A nanobody against a resolvase-type recombinase domain

The target was a resolvase/invertase-type recombinase catalytic domain-containing protein from Eubacteriales: MKNSIKQQGNRVWIYCRVDCLDDMALKFQQEQMAEYARKQGWEVIGITAEQESGLDFNRKGLKEIMEAVKAERVDIVLAKSVCRIGRDVYKTMECVEWMNRYGVKLISADNGEVDFKPANDIIGFMMTV

The starting binder was a 120-residue nanobody: EVQLVESGGGLVQPGGSLRLSCTTSTSISSLNSMGWYRQAPGKQRELVASISSDGSTYYADSMKGRFTISRDNARNTVFLEMNNLTTEDTAVYYCNAERRRSPNTLLYYWGQGTQVTVSS

Modelled complex:
């Protein structure tokens, strides 16, 4: 069975997060990510946005992304930067590895596809935010 | 789960008019908004017009005055009336719908598209 004519995984769920109550900043981030996805030719199937600390890995929006990864036909989770997922390196790596187990990639608009290598690589990405 | 079916595309001469239709499988009043996007070959998909559940409309700057979006809730249909068409309007036109799942999450649905060709 060939997979070469199968569409690349192009169904995208956008995740946006700001640390504080700032509706304009959050809306702008959503618009930036939607434009990024359009430029890639990706089909946006959902957007989850929240104003929560990146240190709280029990936050509501992150849980909704995890539910979407399980329940929807998501190929890509798109965020502006890796730190939108979280600001704890190891917990962020765990989230991305979990997504990968469902066949879902995290792509950072600022940094490209998040590829888990030794911790030094992921720490480098986090410091560019 | 929400299905969108576009129709009304076709070939038209410059200066002509077309009316696109998009019918949804669910009540249109349960959607936060519906709209039209277009994509010409080799270009990015761009917003053309949208209409919110409260009836508010938005148009991209280049479409103002030429295009009109409207809806018929009873028929679960959104229309795009396109006037004074030029060759630059040639594209596949996609219907889009947005549905809020939660305070944090908005779902997007897309149709398969309908071709509009403006050619002399």

The site centred on a target strand running from G46 to E50, with the loop E43 to I45 leading into it and W13 on another strand. Around these lay the helical residues R38, K39, K60, G61 and E64, and E72 in a loop. Residues are numbered sequentially along each chain, not by an antibody scheme. All structures and changes in binding described here were computed, and none was measured.

The nanobody started with its CDR3 loop laid along that strand. Binder N104, L106 and Y108 made backbone-to-backbone hydrogen bonds with target A49, I47 and I45, respectively, much as neighbouring strands do in a sheet. Binder R101, S102, T105 and L107 met the surrounding side chains, and framework Q44 and W110 touched the target as well. Each candidate was made by swapping binder residues in the running best, and was then compared with it.

The first candidate, L106→M, was predicted to bind the target more strongly. Leucine had held target I47 through a backbone hydrogen bond, and methionine did the same. Such a bond uses no side-chain atoms, so its survival was unsurprising, but the contacts did not explain the gain. This candidate became the running best.

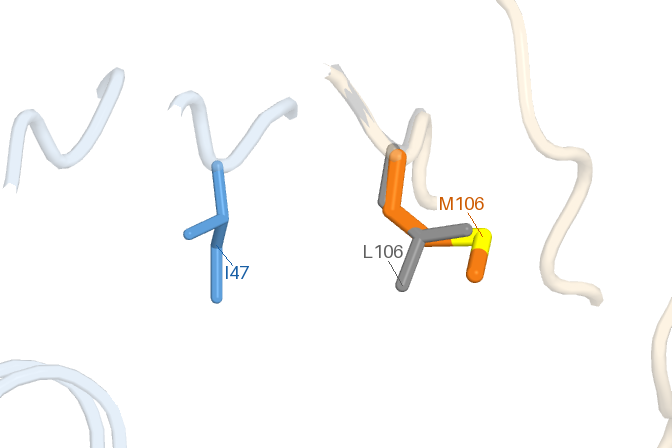
L106→M beside target I47, with the old side chain in gray, the new one in orange and the target in blue. Here and below, any dashes link polar atoms that lie close in one sampled model; the text follows the consensus of the predictions, so the two can differ.

If N104→Q + T105→S + Y108→W were made, binding would probably be badly compromised. The original residues spanned much of the site: N104 bonded to target A49, T105 touched W13 and hydrogen-bonded to T48 and E64, and Y108 covered V44 through I47. The variant could not be placed reliably on the target, so there were no new contacts to read and no single swap could be blamed. All three were dropped.

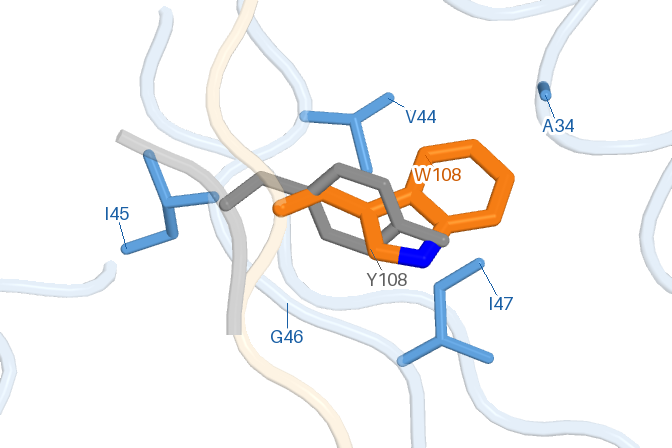
The Y108→W swap, with target A34, V44, I45, G46 and I47.

For S102→R + T105→I + M106→L, the prediction was much weaker binding than the running best. S102 and T105 had both offered hydroxyl groups to target E64, and neither replacement had one, while position 106 returned to its original leucine. Losing those hydroxyls was a plausible cause, but the complex was too uncertain to interpret and the swaps came together. None was kept.

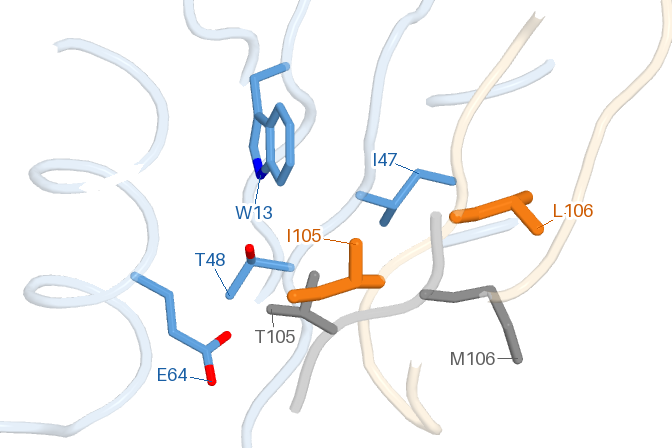
T105→I + M106→L, with target W13, I47, T48 and E64.

The L107→V variant was expected to bind more strongly. Leucine had rested against target W13, and the smaller valine still reached it. Elsewhere, binder Q44 gained a hydrogen bond to target R38. Valine branches close to the backbone and favors an extended chain, which may have suited this strand-like stretch, though the new framework bond could also have contributed. V107 joined M106 in the running best.

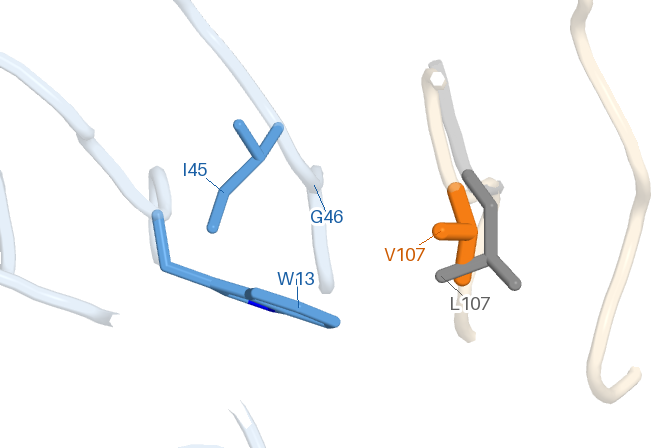
L107→V, with target W13, I45 and G46.

With T105→S, binding would probably be severely compromised. Serine is threonine without its methyl group. It kept the hydrogen bonds to target T48 and E64 and lay against T48, but it lost the contact with W13. Its backbone, along with binder S102 and N104, made further contacts with E64, yet these did not compensate. The likely lesson was that the methyl group against the tryptophan mattered, and that more contacts need not mean a better design. Threonine stayed.

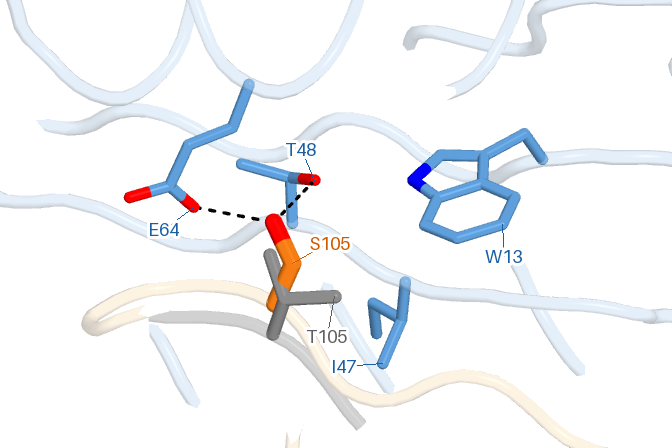
T105→S, with target W13, I47, T48 and E64.

For R101→I, predicted binding was about level with the running best. Arginine had formed a salt bridge with target E72, whereas isoleucine made no lasting contact with the target. The bridge therefore seemed to contribute little, as often happens when water competes for a pair of surface charges. With nothing gained, R101 was retained.

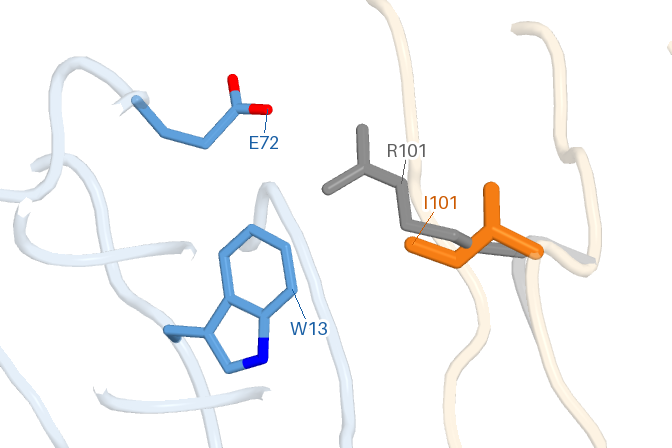
R101→I, with target W13 and E72.

All told, the S102→R variant was predicted to bind far more weakly. Serine had hydrogen-bonded to target E64. Arginine might seem a natural partner for a glutamate, but it only lay against E64 and formed no salt bridge, while binder N104 picked up contacts with that same residue. A short hydroxyl side chain apparently suited the spacing better than a long, charged one. The swap was discarded.

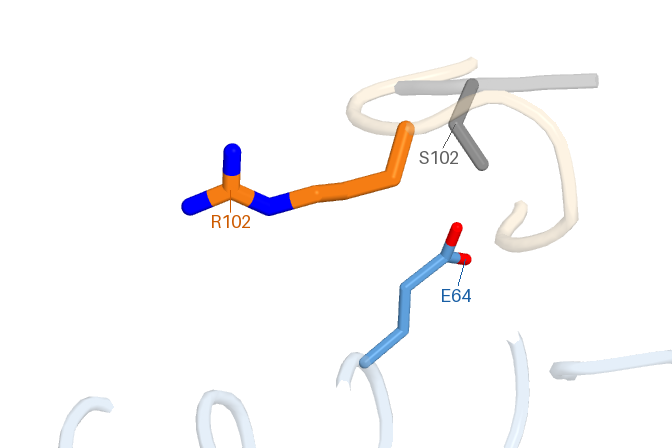
S102→R beside target E64.

If Y108→G were made, binding would probably be compromised. Glycine preserved the backbone hydrogen bond to target I45 but gave up the tyrosine's contact with the largely nonpolar stretch of V44, I45, G46 and I47. Binder Q44 also lost its hold on target R38. Backbone pairing alone thus seemed insufficient here, and glycine's flexibility may have added to the cost. The running best kept its tyrosine.

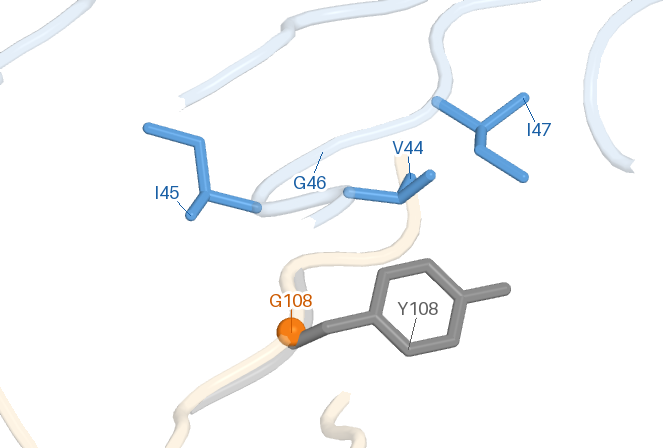
Y108→G, with target V44, I45, G46 and I47.

For T105→V, the prediction was a large loss of binding. Valine has nearly the shape of threonine, with a methyl group in place of the hydroxyl. It touched target W13, T48 and E64 but could no longer hydrogen-bond to the latter two. This complemented the serine result: keeping only the polar contacts or only the nonpolar ones fell well short, which suggested that the position needed both. Valine was not adopted.

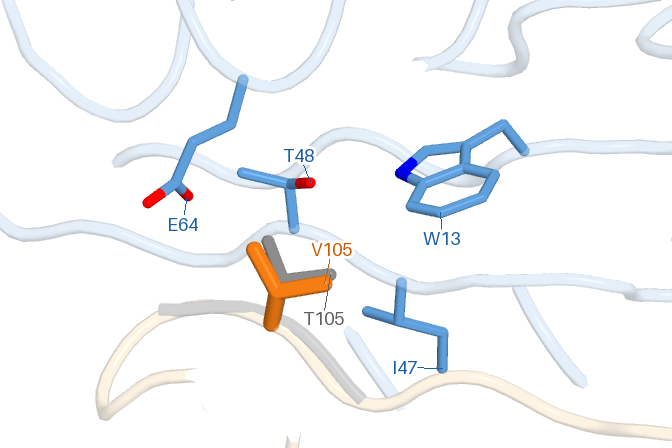
T105→V, with target W13, I47, T48 and E64.

The T105→K variant was expected to bind much more weakly. In principle lysine could have paired with target E64, but no dependable arrangement of the complex emerged. A long, flexible, charged chain was presumably a poor substitute where compact threonine had fitted among W13, T48 and E64. T105 remained in place.

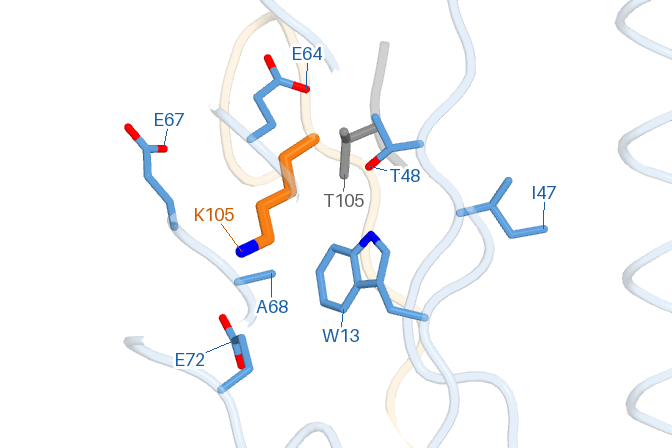
T105→K laid onto the earlier design's pose, with target W13, I47, T48, E64, E67, A68 and E72.

With Y58→K + E98→Q + Y108→L, binding would probably be improved. Position 58 in CDR2 and position 98 in CDR3 had no stable contact with the target before or after. Leucine at 108 covered target V44 through I47 as tyrosine had, and kept the backbone bond to I45, so an aromatic ring appeared unnecessary. The other two swaps made the binder more positive, which might have helped near an acidic site, but the contacts did not reveal the source of the gain. All three entered the running best.

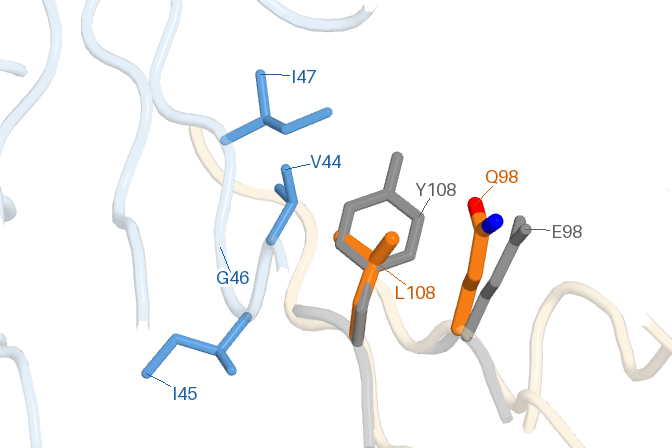
Y108→L + E98→Q, with target V44, I45, G46 and I47.

For N104→H, predicted binding was essentially unchanged. Histidine kept asparagine's backbone hydrogen bond to target A49 and also leaned on E50 and K60. Those extra contacts brought no evident benefit, suggesting that the backbone did the useful work at this position. Asparagine was kept.

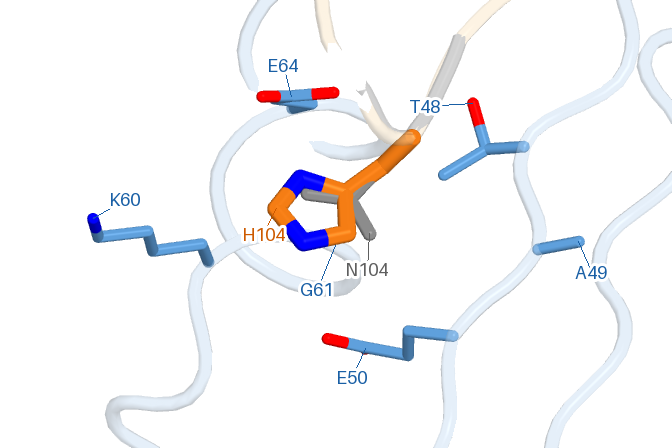
N104→H, with target T48, A49, E50, K60, G61 and E64.

All told, the V107→R variant was predicted to bind about as well as the running best. Valine had touched target W13. Arginine did too, and it also contacted I45, hydrogen-bonded to that residue's backbone and formed a salt bridge with E72. The cost of ordering a long side chain and stripping water from its charge may have cancelled these additions. As at position 101, a bridge to E72 seemed to be worth little. V107 stayed.

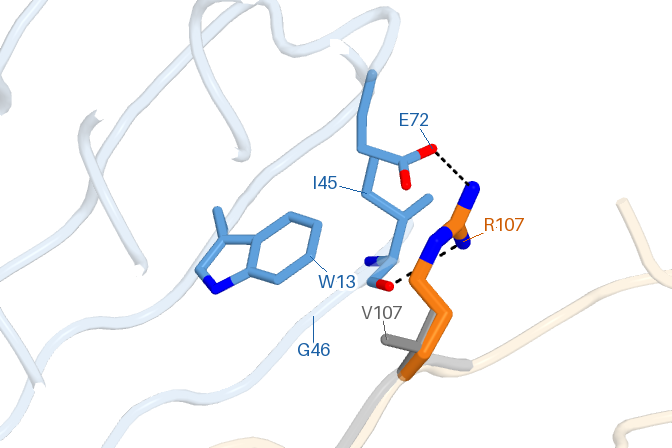
V107→R, with target W13, I45, G46 and E72.

If L108→Y were made, binding would probably be left much as it was. The restored tyrosine touched target V44, I45 and I47, though not G46, and kept the backbone bond to I45. With K58 and Q98 present, leucine and tyrosine were thus about equivalent. That hinted that the earlier three-swap gain owed more to K58, Q98 or both, although neither was tested alone. Leucine was retained.

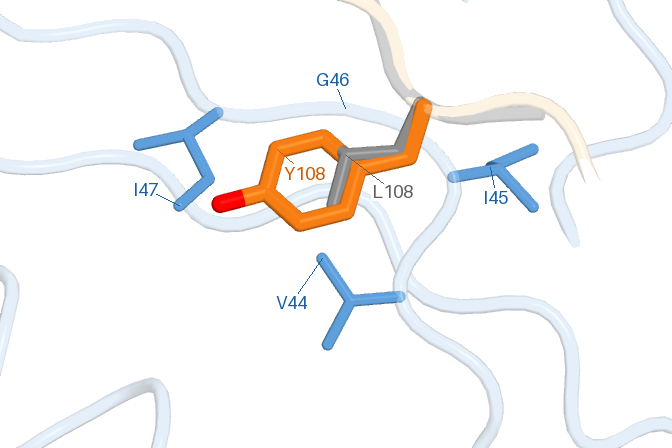
L108→Y, with target V44, I45, G46 and I47.

For S102→R, now on a background carrying K58, Q98 and L108, the prediction was weaker binding than the running best. Arginine again traded serine's hydrogen bond to target E64 for simple contact, and binder N104 again engaged E64. This time arginine also formed a salt bridge with target E67, while binder R101 lost its bridge to E72. The loss was smaller than before, but the new charge pair apparently could not replace the serine, and the swap was not kept.

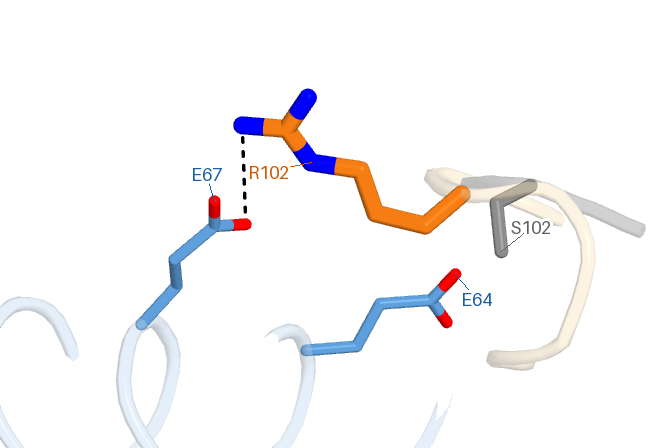
S102→R, with target E64 and E67.

The best design overall carried Y58→K + E98→Q + L106→M + L107→V + Y108→L: EVQLVESGGGLVQPGGSLRLSCTTSTSISSLNSMGWYRQAPGKQRELVASISSDGSTKYADSMKGRFTISRDNARNTVFLEMNNLTTEDTAVYYCNAQRRRSPNTMVLYWGQGTQVTVSS

It was predicted to bind far better than the starting nanobody, and its interface was modelled with confidence. CDR3 still paired with the target backbone. In the binder's framework, Q44 hydrogen-bonded to target R38 and lay against R38 and K39, R45 formed a salt bridge with target E43, and W110 touched E43 and bonded to the backbone of V44.

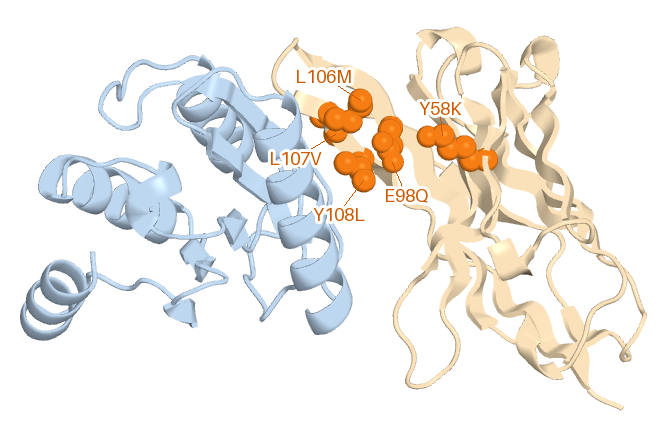
The whole final complex, with the target in pale blue, the binder in pale orange and the side chains that differ from the start as orange spheres.

For this target, the predictions favored an extended CDR3 whose backbone at 104, 106 and 108 paired with target A49, I47 and I45, flanked by those framework contacts. Binder position 105 was the most demanding, preferring threonine for nonpolar contact with target W13 together with hydrogen bonds to T48 and E64. Position 102 favored a small serine bonded to E64, and 108 a substantial hydrophobic side chain, leucine or tyrosine, over target V44 to I47. Methionine was preferred to leucine at 106. Position 107 did better with valine than leucine against W13 and tolerated arginine, while 101 accepted isoleucine and 104 histidine. K58 and Q98 were favored only as part of a combined change. The predictions argued against serine, valine or lysine at 105, arginine at 102 and glycine at 108, and they gave little reason to pursue salt bridges to the target's E67 or E72.